Q: The target is a syntaxin 6/10/61 N-terminal domain-containing protein.

Target sequence: MEDPFFVVREEVQRTIDMTINLFYRWCDLTNEPSLCSKEEYDWTTNELKNCLRSIEWDLEDLDETINIL

Starting minibinder: SPELKALIQKFEKQKQAKIREHKAQLAGLKKLVRKILKEEDEKEFEKLPIKLIAEVLQVVDDIRALVAQIQRNRAEIEALANQ

This is the structural model for those sequences.
């Protein structure tokens, strides 16, 4: 059997990379509120929430996978 | 053989202990993510990505190490059984 966590690790790594980029952007917008529109702030905030929801799903997948070891 | 039986029992006990540890880590991370998703105050984002990055990826890699150890333990059992 190949590494059963390979796909989950790749997805987790990709989601983490996206979360980092969005987090840096969110920090910039929060530190300099005049730099962006309310629409850009709302979009960035929502995308960060979407990344967190994806992470929650990945954690559920990991939990189910570890049950079968 | 008594030696083989003892080794199998030892490996199973070690595996179950690691599984319990990693399930507790997963439960803690799930609770943290859910709390932040429910919070109306976006200030919770200030510290989440850094902490989450370190903990989530570390748990994934720790579980992968456990899978690799299980495979190695199985190979050792098979080698002893074939002697």
């Amino acid at each position: 059997m190949e590494d059963p966590f390979f796909v989950v690790r790749e997805e987790v790594q990709r989601t983490i990379d996206m979360t980092i980029n969005l987090f840096y952007r969110w920090c910039d917008l929060t530190n300099e509120p005049s730099l962006c529109s309310k629409e850009e702030y709302d979009w960035t905030t929502n995308e960060l929430k979407n990344c967190l929801r994806s992470i929650e799903w990945d954690l559920e997948d990991l939990d189910e996978t570890i049950n079968i070891l | 053989s008594p030696e083989l039986k003892a080794l199998i029992q030892k490996f199973e006990k070690q595996k179950q202990a690691k599984i319990r540890e990693h399930k507790a880590q997963l439960a803690g991370l799930k609770k943290l993510v859910r709390k932040i998703l429910k919070e109306e105050d976006e200030k919770e984002f200030e510290k989440l990505p850094i902490k989450l990055i370190a903990e989530v990826l570390q748990v994934v890699d720790d579980i992968r190490a456990l899978v690799a150890q299980i495979q190695r333990n199985r190979a050792e059992i098979e080698a002893l059984a074939n002697q």

A: All structures and binding effects here are computed predictions, with no experimental measurements behind them.

Q: Does p.His22Glu + p.Phe45Gly make the binder less effective at binding the target?

A: Yes, it is predicted to be far less effective. In binder helix 2, Phe45 lies against target Trp26, Thr45, Leu48, Lys49 and Leu52, and glycine keeps none of these contacts. In helix 1, Glu22 only grazes target Ile66, where histidine packs. The binder also shifts. Losing the aromatic ring is a likely cause, though the two effects cannot be separated.

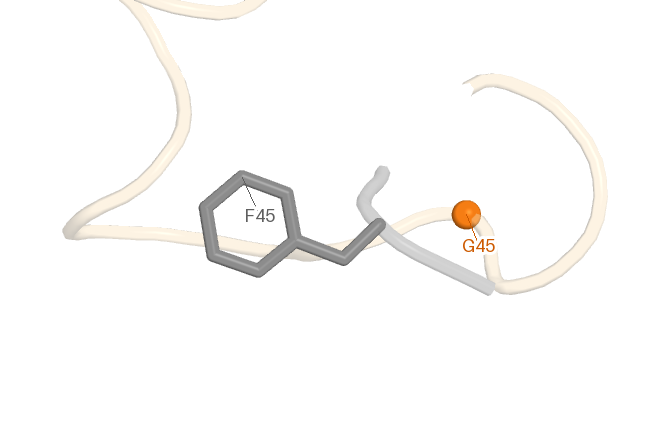
Close-up of p.Phe45Gly, with the old binder overlaid on the new pose, the old side chain gray and the new orange; target residues, blue in close-ups, are too distant to appear. Only one of the repeated predictions is pictured each time, with dashes for its possible hydrogen bonds; some don't hold up in repeat predictions, and the text doesn't count them.

Q: How does p.Ile63Trp alter the interaction?

A: The predicted interaction is greatly diminished. Tryptophan meets the same target residues as this helix 2 isoleucine, Phe5, Leu62 and Ile66, but binder Val56 loses target Leu59. The bulky ring may prevent a close fit.

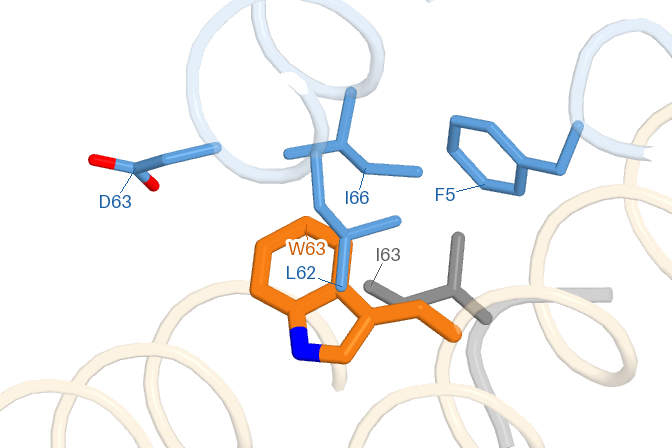
The p.Ile63Trp site with target Phe5, Leu62, Asp63 and Ile66.

Q: Does p.Ile19Val weaken the interaction?

A: No, the modelled interaction is essentially unaffected, and the starting sequence stays the best design so far. Valine is one carbon smaller but still reaches target Ile66 from helix 1, which seems sufficient.

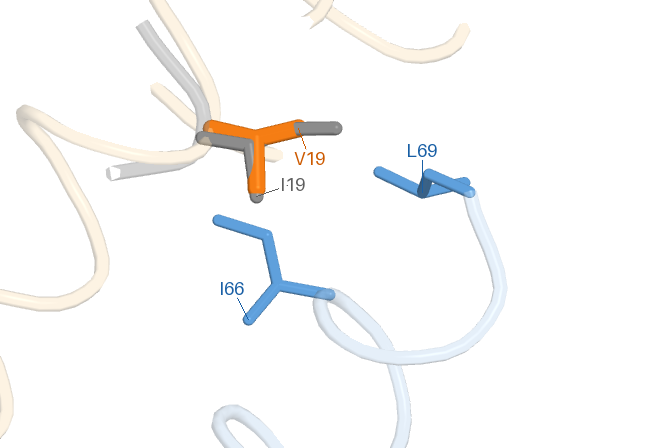
The p.Ile19Val site beside target Ile66 and Leu69.

Q: How's binding affected by p.Ile36Val?

A: Very negatively, in the prediction. Both versions of this helix 1 residue only brush target Leu52, so the direct contact explains little. The binder shifts, however, and despite some new contacts, its Val33 loses target Leu52 and its Glu42 loses a hydrogen bond to target Tyr41.

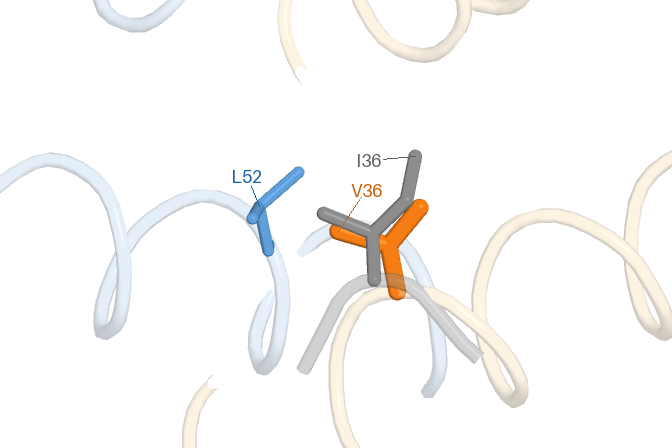
The p.Ile36Val site with target Leu52.

Q: How does the p.Ile19Phe + p.Leu26Asn mutant stack up against the best design so far?

A: Roughly level in predicted binding, so neither substitution is kept. Binder Phe19 retains target Ile66 and adds Leu69. Further along helix 1, Leu26 rests on target Leu62 and Asp63, whereas asparagine gives up Leu62 and hydrogen-bonds to target Asp63 and the Leu59 backbone. The new contacts may offset the lost hydrophobic packing.

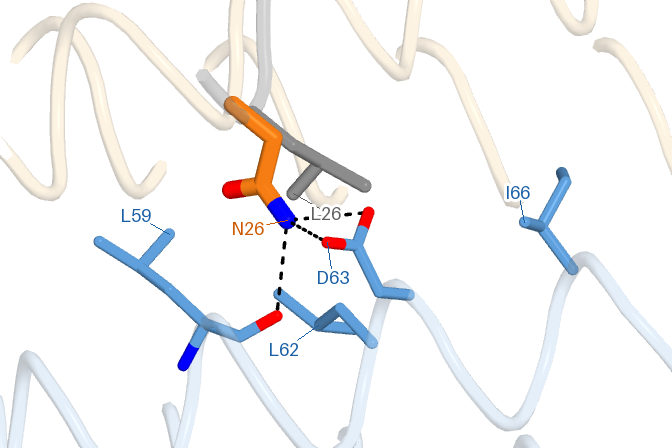
The p.Leu26Asn site with target Leu59, Leu62, Asp63 and Ile66.

Q: Does p.Arg34His render the binder less effective?

A: No, it is expected to bind about equally well. Arginine, in helix 1, forms salt bridges with target Glu56 and Glu60, while histidine hydrogen-bonds to Glu56. The bridges appear dispensable, though arginine stays.

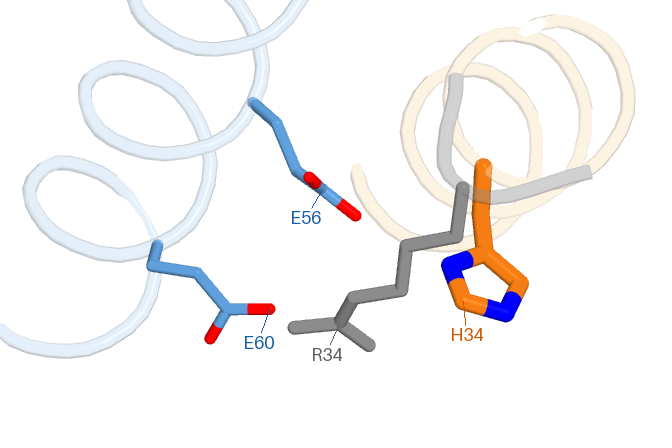
The p.Arg34His site with target Glu56 and Glu60.

Q: What does p.Lys30Phe do to the interaction?

A: It diminishes the computed interaction. Phenylalanine keeps this helix 1 lysine's packing with target Leu59 and Glu60 and adds Glu56, but cannot replace its salt bridges to target Glu60 and Asp63. An uncharged ring probably suits this acidic patch less well.

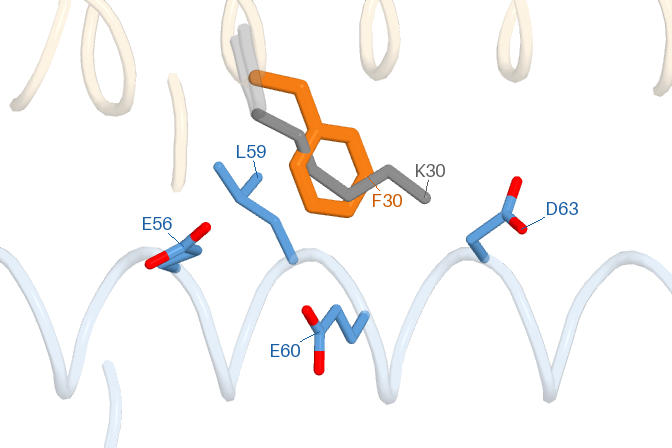
The p.Lys30Phe site with target Glu56, Leu59, Glu60 and Asp63.

Q: Does p.Glu42Phe + p.Leu66Pro weaken the interaction?

A: Yes, it is predicted to weaken sharply. Binder Glu42 hydrogen-bonds to target Tyr41, while phenylalanine loses that bond and lies against target Thr45 and Lys49. Binder Pro66 loses leucine's contact with target Leu69 and, lacking a backbone amide hydrogen, may distort helix 2. Either substitution could be responsible.

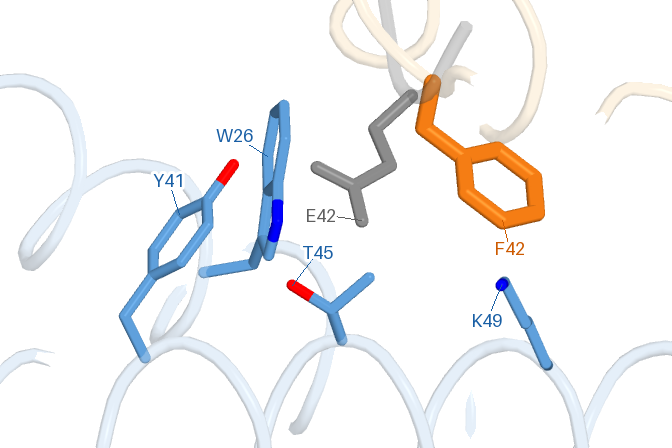
The p.Glu42Phe site with target Trp26, Tyr41, Thr45 and Lys49.

Q: How's binding affected by p.Lys23Met?

A: It isn't, really, as modelled, and lysine stays. From helix 1, lysine makes a salt bridge to target Asp63, touches Ile66 and hydrogen-bonds to Asn67. Methionine simply leans on Asn67, suggesting that those polar links add little net benefit.

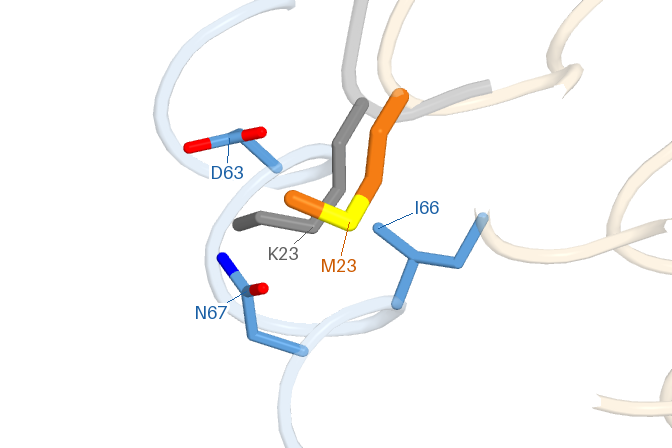
The p.Lys23Met site with target Asp63, Ile66 and Asn67.

Q: How does p.Val33Asp + p.Ile53Val compare with the best design so far?

A: Far behind it in predicted binding. Beforehand, binder Val33 in helix 1 meets target Leu52 and Glu56, and binder Ile53 in helix 2 meets target Ile16 and Ile20. The mutant cannot be placed reliably, so its contacts are unknown. Aspartate beside a leucine and a glutamate is plausibly unfavorable, but shortening Ile53 may also matter.

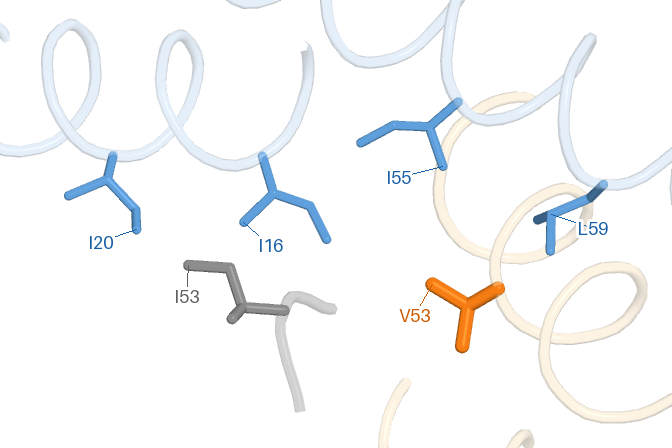
The p.Ile53Val site, with the mutant overlaid on the earlier pose, beside target Ile16, Ile20, Ile55 and Leu59.

Q: Does p.Lys23Asn + p.Val60Ala make the binder less effective?

A: No, predicted binding is about equal, and the pair is not carried forward. Binder Asn23 only skims lysine's partners, target Asp63, Ile66 and Asn67. In helix 2, Ala60 keeps valine's contacts with target Val12 and Leu62 but loses Arg9, perhaps preserving the packing that matters.

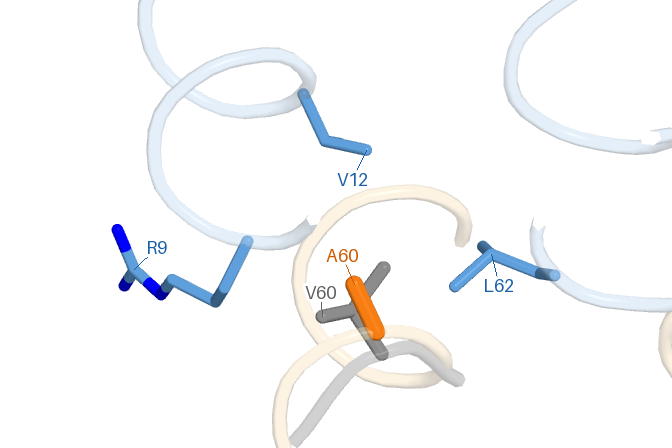
The p.Val60Ala site with target Arg9, Val12 and Leu62.

Q: How does p.Val56Lys alter the interaction?

A: The modelled interaction is diminished. This helix 2 valine sits against target Leu59, while lysine finds no stable partner. Binder Asp61 also loses its salt bridge to target Arg9. A long, charged side chain seems poorly matched to this largely hydrophobic spot.

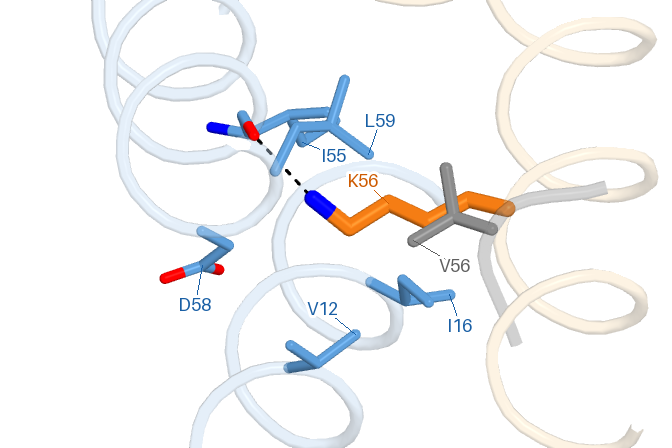
The p.Val56Lys site with target Val12, Ile16, Ile55, Asp58 and Leu59.

Q: Does p.Leu29Gly + p.Asp61Thr weaken the interaction?

A: Yes, severely, according to the prediction. Binder Gly29 retains little of leucine's contact with target Leu59 and may loosen helix 1. Binder Thr61 gives up the salt bridge to target Arg9 for a glancing contact with Ile16. The binder shifts, and neither substitution can be singled out.

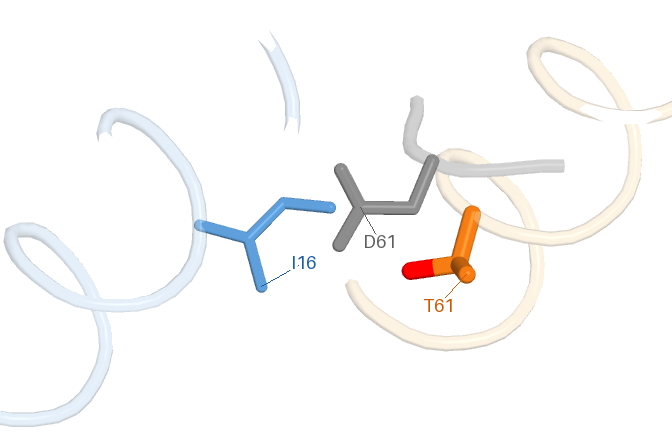
The p.Asp61Thr site near target Ile16, with the old binder overlaid on the new pose.

Q: How's binding affected by p.Arg34Asn + p.Phe45Tyr?

A: Predicted binding falls steeply, and the binder docks differently. Its residue 34 leaves target Glu56 and Glu60 to hydrogen-bond with Gln13, and its residue 45 leaves the patch around target Trp26 for Phe5 and Phe6. That patch may not accommodate tyrosine's hydroxyl, though an effect of asparagine cannot be excluded.

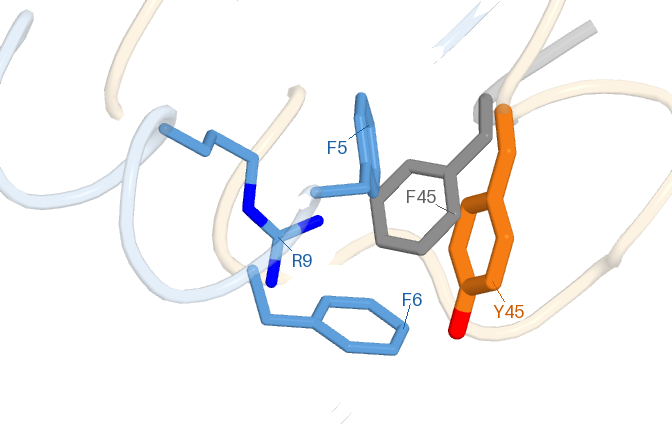
The p.Phe45Tyr site near target Phe5, Phe6 and Arg9, with the old binder overlaid on the new pose.

Q: How does the p.Lys15Met mutant stack up against the best design so far?

A: Behind it on computed binding. This helix 1 lysine touches target Leu69, while methionine makes no lasting contact and the binder adopts another pose. That small lost contact does not readily explain the rearrangement.

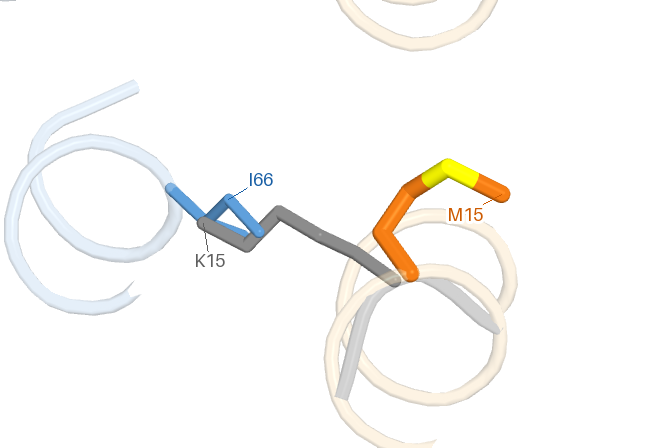
The p.Lys15Met site near target Ile66, with the old binder overlaid on the new pose.

Q: Does p.Glu46Asp + p.Arg64Ala render the binder less effective?

A: No, it is predicted to bind more effectively, and this becomes the best design so far, with both helix 2 substitutions carried forward. Binder Asp46 keeps glutamate's contact with target Trp26. Binder Arg64 forms a salt bridge with target Asp3 but also lies close to the target's positive Arg9; alanine drops both contacts and still touches target Phe5. Relief of charge repulsion is plausible, although neither substitution is assessed alone.

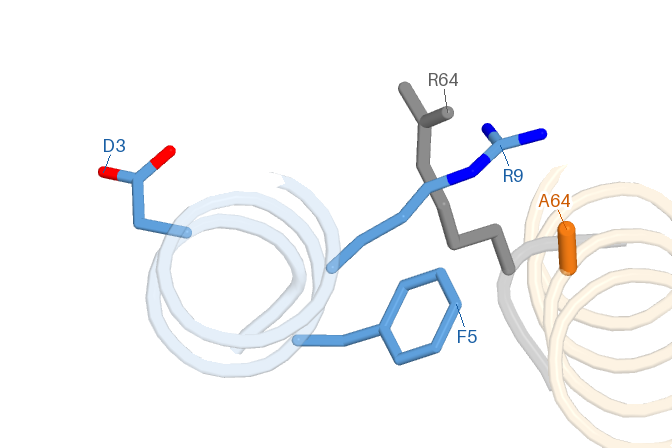
The p.Arg64Ala site with target Asp3, Phe5 and Arg9.

Q: How does adding p.Lys15Tyr + p.Leu37Gln alter the interaction?

A: The predicted interaction is greatly diminished, with a different docking arrangement. Binder Lys15 hydrogen-bonds to the backbone of target Leu69, whereas tyrosine rests on Ile66. Also in helix 1, Leu37 fits against target Lys49, Leu52 and Arg53, whereas glutamine meets Thr45. Either loss could unseat the binder.

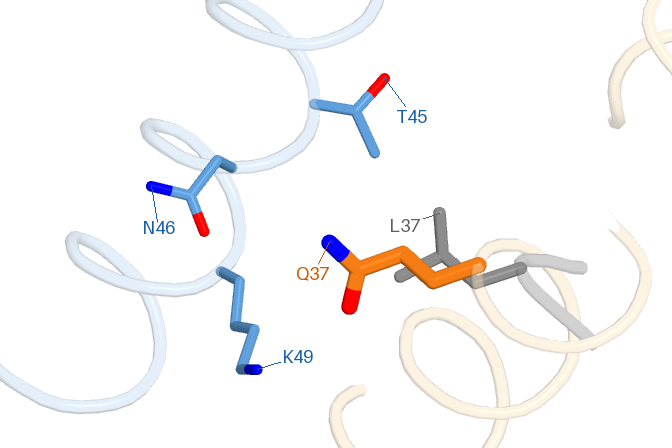
The p.Leu37Gln site near target Thr45, Asn46 and Lys49, with the old binder overlaid on the new pose.

Q: Does p.Ile50Thr weaken the interaction?

A: No, the computed interaction is essentially unchanged, and isoleucine stays. Threonine loses most of this helix 2 residue's contact with target Phe23, so that contact appears to contribute little.

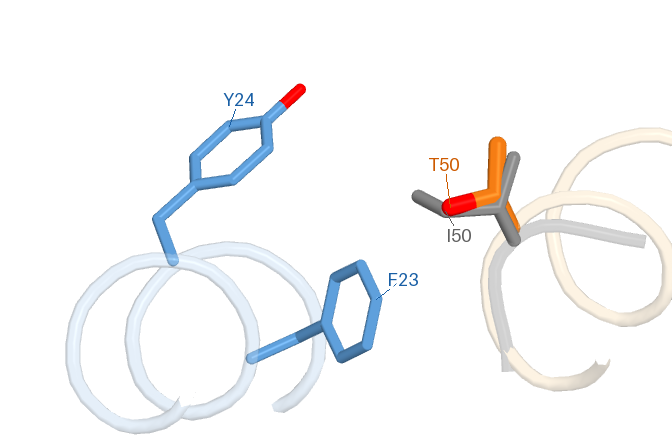
The p.Ile50Thr site with target Phe23 and Tyr24.

Q: How's binding affected by p.Pro49Ile?

A: Positively, in the prediction, making this the best design so far. Proline contacts only target Phe23, while isoleucine also reaches target Leu48 and Leu52. It probably fills this hydrophobic patch better and may favor a more regular helix 2. The gain comes despite binder Lys30 and Arg34 losing salt bridges to target Asp63 and Glu60, respectively.

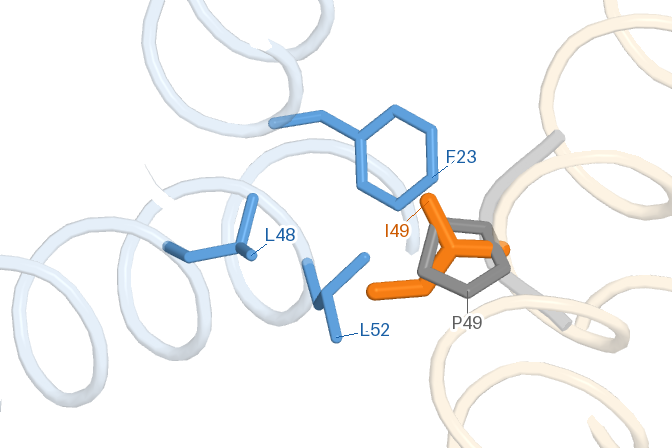
The p.Pro49Ile site with target Phe23, Leu48 and Leu52.

Q: Which design is best overall?

A: The one carrying p.Glu46Asp + p.Pro49Ile + p.Arg64Ala. It is predicted to bind far better than the starting design, and its interface is modelled with confidence.

Final sequence: SPELKALIQKFEKQKQAKIREHKAQLAGLKKLVRKILKEEDEKEFDKLIIKLIAEVLQVVDDIAALVAQIQRNRAEIEALANQ

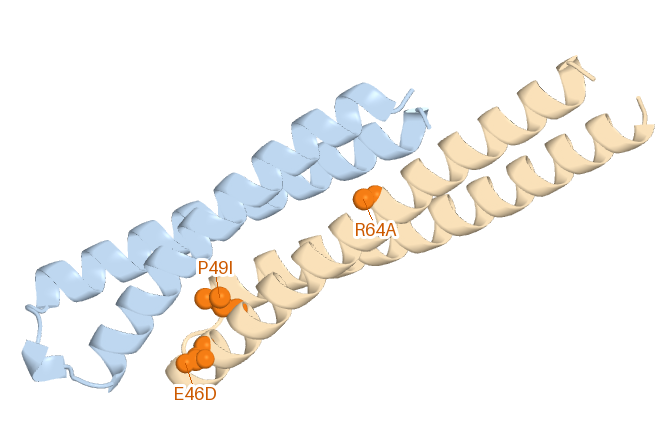
The whole final complex, with the target pale blue, the binder pale orange and side chains that differ from the start as orange spheres.

Q: What does this target want from a binder?

A: The predictions favor well-fitted hydrophobic side chains along the target's helices. Binder Phe45 and Ile49 cover the patch formed by target Phe23, Trp26, Leu48 and Leu52, while binder Ile63 fits against target Phe5, Leu62 and Ile66. Single substitutions also support keeping binder Lys15, Ile36 and Val56. Binder Leu29, Val33 and Leu37 look useful too, though that evidence comes only from paired changes.

For charge, the predictions favor binder Lys30 beside the target's acidic patch and, as a pair with Asp46, a small, neutral Ala64 in place of an arginine close to target Arg9. Binder positions 19, 23 and 50 appear more forgiving, and position 34 accepts histidine.

They disfavor tryptophan at binder position 63, lysine at 56, phenylalanine at 30, methionine at 15 and even a trim to valine at 36. With less certainty about the cause, they also argue against replacing binder Phe45, putting an acid at 33, or introducing glycine or proline into the contacting helices.